The target was a mycothiol-dependent enzyme of the maleylpyruvate isomerase family, from Nesterenkonia: MIDYLSTLTLLQQEFAASLEDADPHQPVPSCGGWTVGDLAEHLGGVHVWAAAQCRRDGTRVSDSPADVEATSAVARYRSRAQLLQQTLHELPADQPCDTLDDQGQNGNNTVSFWHRRQTHETLIHLWDLRTALHVPGPVAEAAVWADGIDEVVNFFYPRQVRVNRISPLRAGVMFNAEDVQRRWVIGSPAGQPSASLTGSAEDLALTLWGRGRGENLHMTGDRTAVLELRETAVTP

The starting design was a 79-residue minibinder: SVTQEDVDEMRRAIREFEREVDAMPRFRLWKASAKLSMLAYELSRMRRAAAGDPELSRQLDALADELNRIKNKIFDRMF

This is the structural model for those sequences.
């Protein structure tokens, strides 16, 4: 029941507004080695790339005349965000396109894949930006954060194993999101989870993306399983 | 028509592309997707043109697998 396009619009607006007040040379600790300017270039570039994937036209991944003429990082980001919004609103959600799931073949290789993927890309990087600025994080519904947990557990983790980026986790970890009353298990499907993490959907999603130390999460069970998870690239 | 020399040149282009990808900063890696698309398009054209030659087809299929591996490498570093 998530309106991904409306959510994405609000997140992009918040990202751009946060950029307006930011020093582009300021470090972003959660994206090691990047500055705010690098983060903005990355997120805007990923928007352009996603639009090209939706249209199956990789030649559109380039600096446009508007990008070249942009006088600030925020103007460049707004232009790239607008391109993605125009593309996603113009194309049918069920239109086949290029995605990250070229072997899945389970009905997720449509424009709607990018609705979800770009929402969470923007949410996580908005968190990165606002954390670097020492201001409160993104305003997002708990259901949106919970959808981000689902994306990692059911799309990214299996993909990371399939593309040989990681070996499968040796033990399962249960994620209990109290604020939405939902749970997931990441890792071995054969047995019961060895450990459990409980807290808000936001804190759980951030943990899966390697953000934050999980200080607000309650852990039960095998601490070694949680440490393995934290050290495994379950996301790109 | 596609020759062995054409296949060898494509192989070199794919290997050069991987070196470029390995050298790019992550925040710019999204730009690599344009060249990825161009190589994929050209390789697809060559595979169709070589369909009557089993040995060239085998080599081009192997190059398609290699390009797909590079694609996954790009996407694993891009987020």
């Amino acid at each position: 029941m998530i309106d991904y396009l409306s959510t994405l619009t609000l997140l992009q607006q918040e990202f751009a507004a946060s950029l307006e007040d930011a020093d582009p040379h300021q470090p972003v600790p959660s994206c090691g080695g990047w500055t705010v300017g690098d983060l903005a270039e990355h997120l805007g570039g990923v928007h352009v790339w996603a639009a090209a994937q939706c249209r199956r036209d990789g030649t559109r991944v380039s600096d446009s005349p508007a990008d070249v003429e942009a006088t600030s990082a925020v103007a460049r980001y707004r232009s790239r965000a607008q391109l993605l919004q125009q593309t996603l609103h113009e194309l049918p959600a069920d239109q086949p396109c290029d995605t990250l799931d070229d072997q899945g073949q389970n009905g997720n290789n449509t424009v709607s894949f990018w609705h979800r993927r770009q929402t969470h890309e923007t949410l996580i990087h908005l968190w990165d930006l606002r954390t670097a600025l020492h201001v409160p994080g993104p305003v997002a519904e708990a259901a949106v954060w919970a959808d981000g947990i689902d994306e990692v557990v059911n799309f990214f983790y299996p993909r990371q194993v399939r593309v040989n980026r990681i070996s499968p986790l040796r033990a399962g970890v249960m994620f209990n999101a109290e604020d939405v009353q939902r749970r997931w298990v990441i890792g071995s499907p054969a047995g019961q989870p060895s450990a459990s993490l409980t807290g808000s959907a936001e804190d759980l999603a951030l943990t899966l993306w390697g953000r934050g130390r999980g200080e607000n999460l309650h852990m039960t069970g095998d601490r070694t399983a949680v440490l393995e998870l934290r050290e495994t690239a379950v996301t790109p | 028509s596609v020759t062995q020399e054409d296949v060898d040149e494509m192989r070199r282009a794919i290997r050069e592309f991987e070196r470029e990808v390995d050298a790019m900063p992550r925040f710019r890696l999204w730009k690599a997707s344009a060249k990825l698309s161009m190589l994929a398009y050209e390789l697809s054209r060559m595979r169709r043109a070589a369909a009557g030659d089993p040995e060239l087809s085998r080599q081009l299929d192997a190059l398609a697998d290699e390009l797909n591996r590079i694609k996954n490498k790009i996407f694993d570093r891009m987020f």

The site on the target mixed nonpolar surfaces, including W34, W49, V61, L100 and P236, with acidic residues such as D38, E41 and D63 and the basic pair R159 and R165. The binder's second helix lay along the target's W34, E41 and V61, while its third helix and terminal loop reached the target's W49, L100 and those arginines. All the structures and binding effects that follow were predicted by computer, and none was measured at the bench.

We began with the mutant F27K/S33L/F75Y. Binder F27 had rested against target W34, D38, E41 and H42, S33 had grazed target W49 and V61, and F75 had touched target W49 and L100. Predicted binding was reduced, so the start remained the working design. K27 made a salt bridge to target D38 but left E41 and H42, L33 met target W49, and Y75 added target R159. Losing the ring at 27 may have outweighed these gains, though the changes could not be separated.

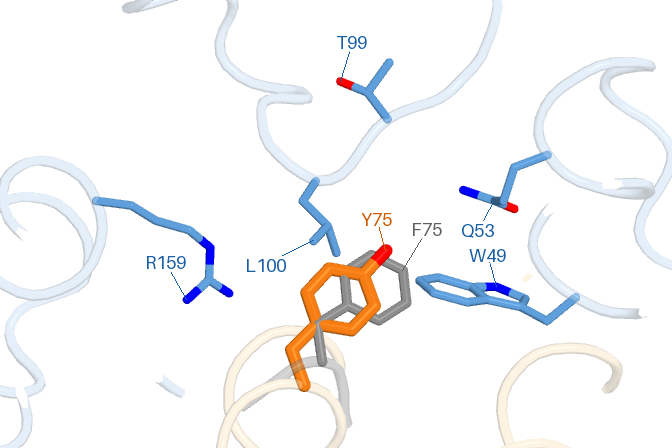
F75Y is shown with the old side chain in gray, the new one in orange, and target residues including W49, L100 and R159 in blue. Here and below, any dashes link polar atoms that lie close in one sampled model; a bond that most other predictions lack is treated as absent in the text.

M78F changed a terminal loop residue that touched target W49 and hydrogen-bonded through its backbone to target H42. Predicted binding was essentially unchanged, and methionine stayed. The phenylalanine kept the W49 contact, while the backbone bond and the bridge from binder D76 to target R159 disappeared. The contacts did not explain why this cost so little.

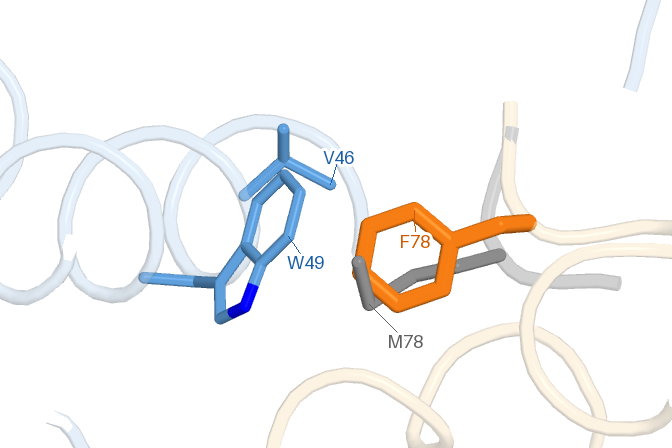
M78F is shown beside target V46 and W49.

Next came K31A/S37N/D76Q. K31 had paired with target D63, S37 had sat against target G58, and D76, in the third helix, had paired with target R159 and touched R165. This mutant underperformed in silico. The binder adopted another pose, with A31 lacking a steady partner, N37 on target E41 and Q76 on target W49. Removing the charges plausibly loosened its orientation.

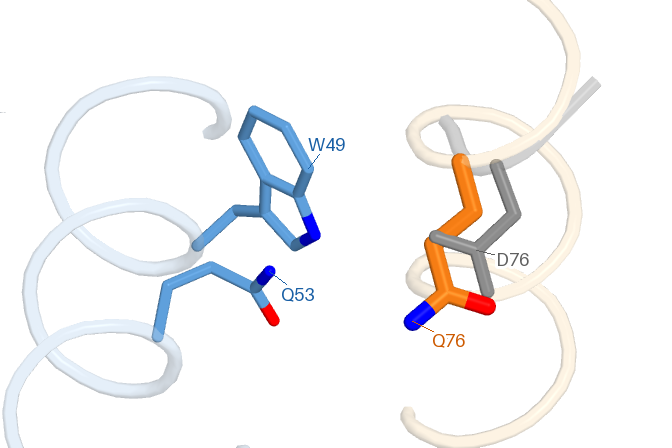
D76Q appears near target W49 and Q53, with the old binder laid onto the new pose.

S33Q lengthened a second-helix serine that scarcely reached target W49 and V61. Predicted affinity rose, and this became the working design. Glutamine hydrogen-bonded to target W49 and lay against it, G58 and V61. Binder F79 also gained target R117 and F156, although binder A34 and N72 lost contacts. The larger side chain probably filled space that serine had left empty.

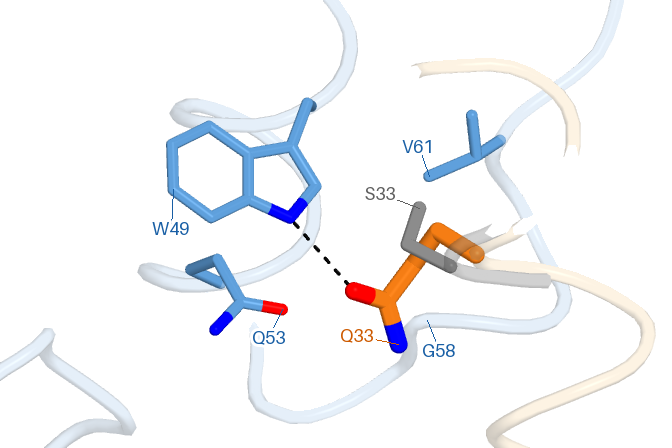
S33Q is shown among target W49, Q53, G58 and V61.

On that background, D76N neutralized the aspartate, which now formed salt bridges to target R159 and R165. It scored below the working design. Asparagine managed only a hydrogen bond to R159, and binder F79 traded target R117 and F156 for V46 and E121. Since aspartate and asparagine are nearly the same size, the missing charge was the likely cause.

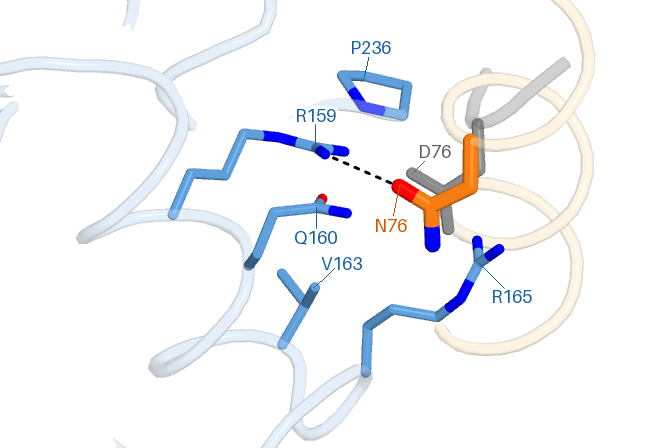
D76N is shown with target R159, V163 and R165.

M78W put a bulky indole where methionine had leaned on target W49. Predicted affinity fell. The tryptophan kept that contact and added target V46, but its neighbor, binder F79, lost target R117. Phenylalanine had been tolerated here, so the still larger ring perhaps crowded the loop.

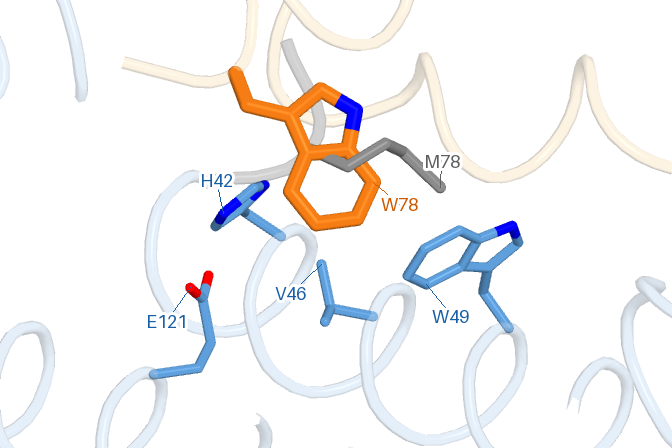
M78W appears among target H42, V46, W49 and E121.

F27Y added a hydroxyl to the second-helix ring lying across target W34, D38, E41 and H42. The mutant scored about level with the working design and was not kept. Tyrosine touched the same residues, suggesting that the ring did the work and the hydroxyl added little.

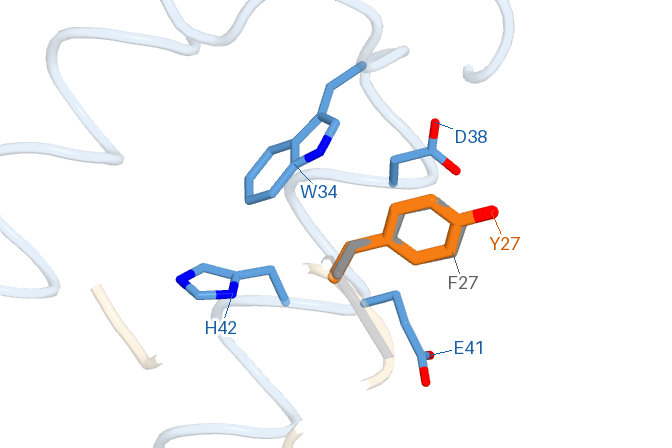
F27Y is shown against target W34, D38, E41 and H42.

F27S/F75R/F79Y replaced that same ring, along with F75, on target W49 and L100, and the terminal F79, which nestled among target L100, R117, F156, W209 and P236. Predicted binding was reduced. S27 hardly reached the target, and R75 paired with target D102 but approached the like-charged R159. Y79 hydrogen-bonded to target Q118 and E121 while leaving F156 and W209. The new polar bonds apparently did not make up for lost packing and possible repulsion.

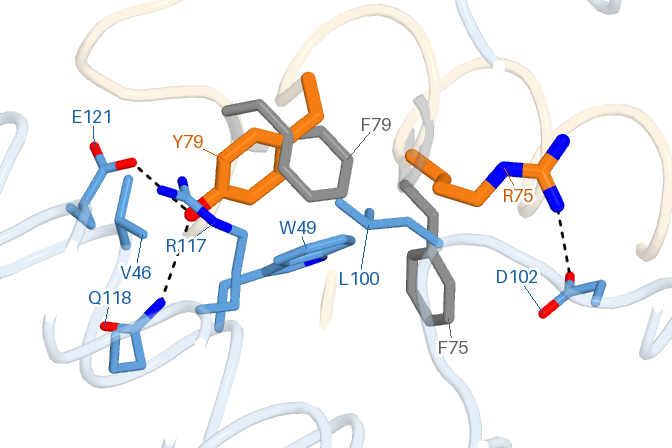
F79Y and F75R appear with target W49, L100, D102, Q118 and E121, with the old binder overlaid on the new pose.

D76Q was then tried alone, replacing the aspartate paired with target R159 and R165. It underperformed the working design in silico. As in the earlier mutant containing it, the pose changed and glutamine landed on target W49. Taken with D76N, this suggested that a negative charge here helped tether the third helix to the arginines.

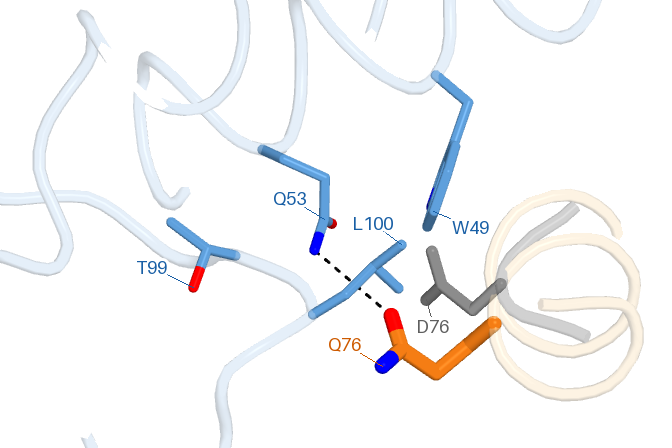
D76Q is shown near target W49, Q53 and L100, with the old binder superimposed on the new pose.

F79W enlarged the terminal ring that sat among target L100, R117, F156, W209 and P236. Predicted affinity fell. Tryptophan picked up target V46, W49 and E121 but, like tyrosine before it, gave up F156 and W209. That aromatic recess seemed to fit a plain phenyl ring better than anything larger.

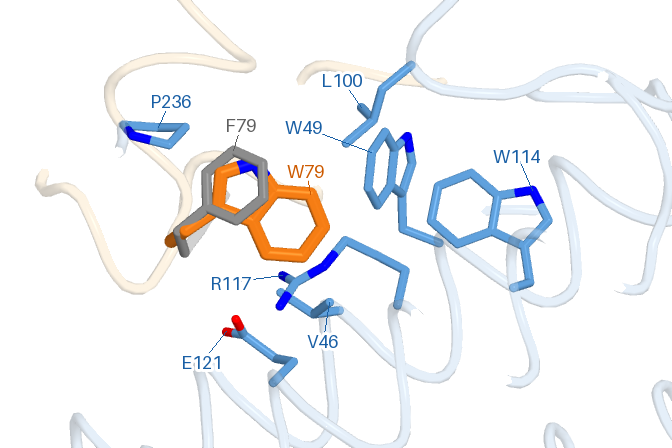
F79W appears among target V46, W49, L100, R117, E121 and P236.

In the second helix, R26I replaced an arginine lying against target W34. The mutant scored below the working design. Isoleucine still touched W34, and among several distant shifts, binder F79 lost target F156. Arginine can lay its flat, charged end on a tryptophan ring, which may have mattered, but the contacts gave no clear answer.

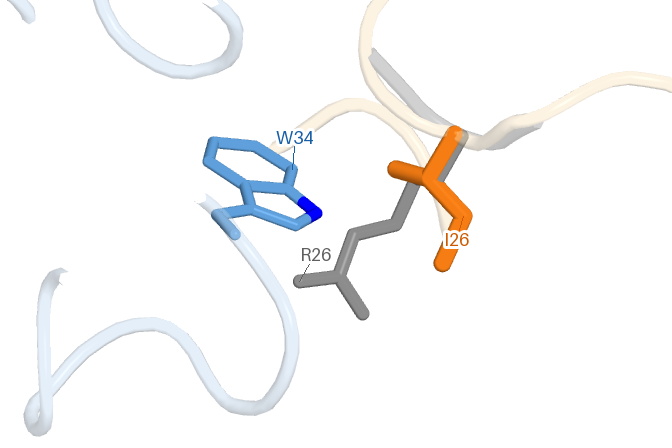
R26I is shown beside target W34.

R26Q/F27K/K71Y changed both binder residues on target W34, plus a third-helix lysine that by now only brushed target D102. Predicted binding was reduced. The binder sat differently, with Q26 just reaching target R165, K27 holding no steady contact, and Y71 against target V48, W49 and V61. A weaker hold on W34, a competing site for the tyrosine, or both could have moved it.

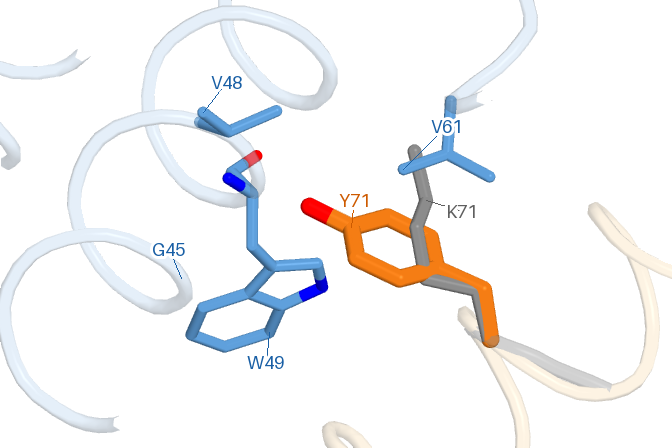
K71Y appears with target V48, W49 and V61, with the old binder laid onto the new pose.

F27H/N72E/F75I followed. F27 had covered target W34, D38, E41 and H42, while in the third helix N72 had grazed target R159 and F75 had rested on target W49 and L100. This mutant outperformed the working design in silico and replaced it. H27 kept a ring on target W34 and hydrogen-bonded to D38. E72 formed salt bridges to target R159 and R165, despite lying near the acidic D102, and I75 settled against target L100 and P236. The added charge pairing was an appealing explanation, but none of these changes was tested alone.

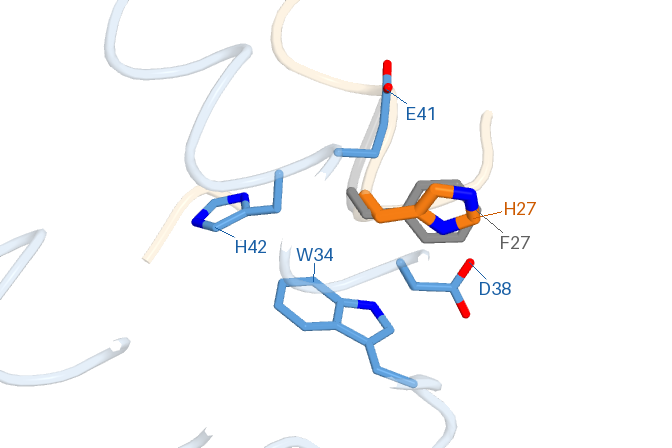
F27H is shown with target W34, D38, E41 and H42.

From there, E72R/D76E/F79I altered the glutamate paired with target R159 and R165, the aspartate paired with R165, and the ring seated by target F156 and W209. Predicted affinity fell sharply. In a different pose, R72 bonded to the backbone of target G58, E76 lay on target W49, and I79 touched target W49 and L100. Reversing a charge that faced arginines probably contributed, as may the loss of the terminal ring.

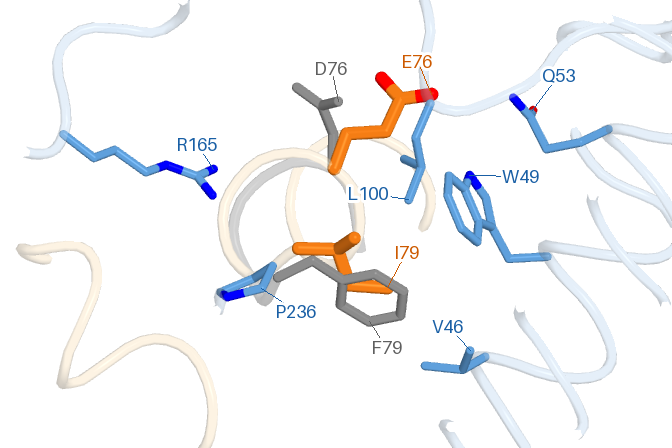
F79I and D76E appear near target W49, L100 and R165, with the old binder overlaid on the new pose.

R28I replaced a second-helix arginine that touched target E41. Predicted binding was about unchanged, and arginine was retained. Isoleucine made the same contact. The arginine had formed no salt bridge there, which may be why its charge was dispensable.

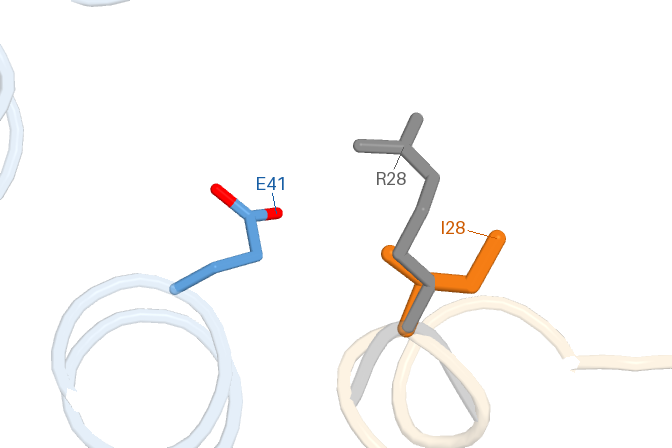
R28I is shown next to target E41.

In R26L/Q33K/K71P, the old arginine had lain on target W34, the glutamine on target W49 and V61, and the lysine just within reach of target D102. The mutant scored far below the working design. L26 moved to target H42 and G45, K33 reached target R56 and D98, and P71 had no lasting contact. Binder H27 also lost its packing with target W34. Proline may have distorted the third helix, though the other changes also gave up established contacts.

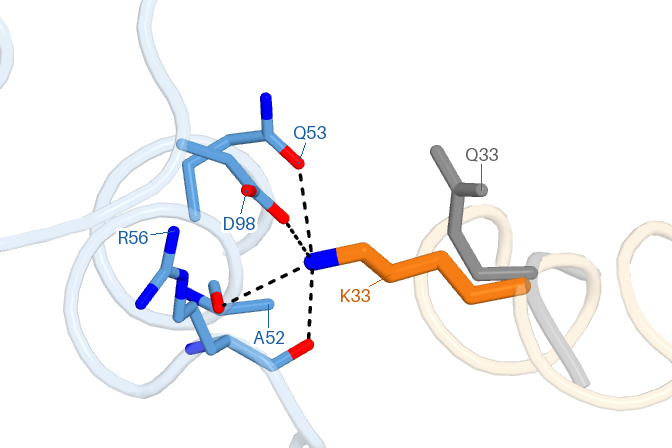
Q33K appears with target R56 and D98, with the old binder superimposed on the new pose.

Q33I put a nonpolar side chain in place of the glutamine that hydrogen-bonded to target W49 and touched V61. The two designs performed about equally in silico, and glutamine stayed. Isoleucine touched both residues without the hydrogen bond, suggesting that filling the space mattered more, although a new bridge from binder K31 to target E41 may have compensated.

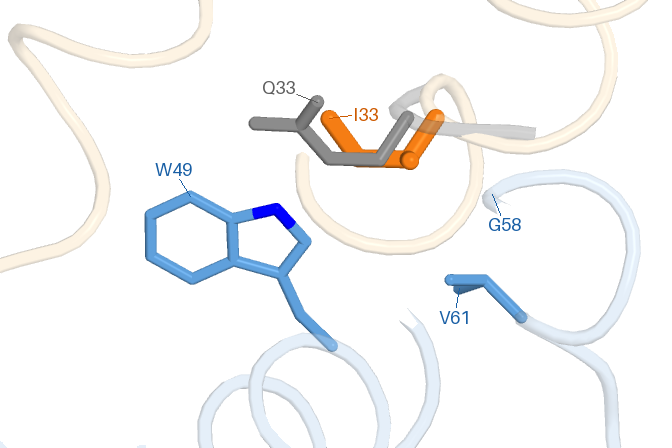
Q33I is shown among target W49, G58 and V61.

K31S/S37P/E72N changed the lysine paired with target D63, the serine against target G58, and the glutamate bridging target R159 and R165. Predicted binding was greatly reduced. S31 only skimmed target V61, P37 stayed on G58, and N72 hydrogen-bonded to target R159 and touched V163, while binder F79 lost target W209. The missing salt bridges and a proline within the second helix were both plausible causes.

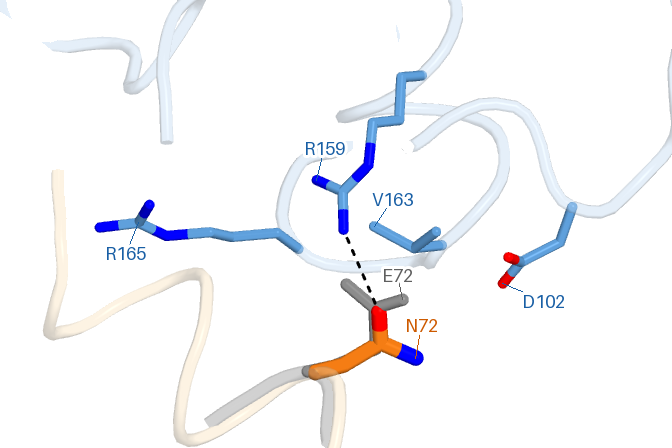
E72N is shown with target D102, R159, V163 and R165.

The best design overall thus carried F27H/S33Q/N72E/F75I. It scored far above the start, and its interface was predicted with confidence. Its sequence was: SVTQEDVDEMRRAIREFEREVDAMPRHRLWKAQAKLSMLAYELSRMRRAAAGDPELSRQLDALADELNRIKEKIIDRMF

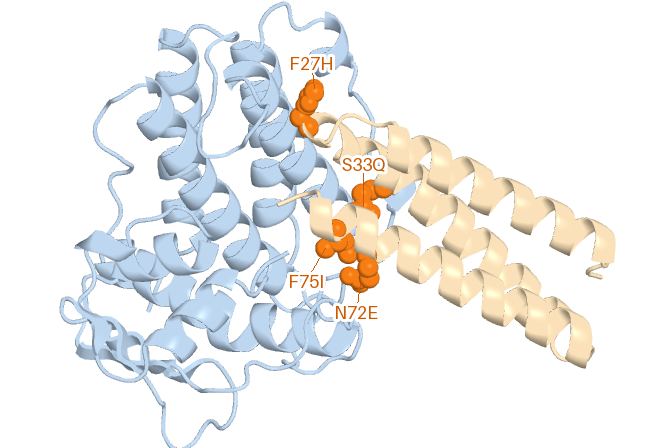
The whole final complex is shown with the target in pale blue, the binder in pale orange, and the side chains that differ from the start as orange spheres.

So what did this target want from a binder? Along the second helix, the predictions favored arginine at 26 and a ring at 27 against target W34, with phenylalanine, tyrosine and histidine all accommodated. Position 33 did well with enough bulk to reach target W49 and V61, from either glutamine or isoleucine. Binder W30 lay across target E41, V48 and V61, and binder K31 paired with target D63, though the former was never varied and the latter never alone.

Along the third helix and loop, the predictions favored acidic residues at 72 and 76 facing target R159 and R165, with the cleanest evidence for aspartate at 76. They also favored a nonpolar residue at 75 on target L100, methionine or phenylalanine at 78, and phenylalanine at 79 beside target F156 and W209. They argued against neutralizing 76, against isoleucine at 26, and against tryptophan at 78 or 79. Less certainly, since these came only in combined changes, they disfavored losing the ring at 27, bringing positive charge toward the target's arginines, and placing proline in either helix.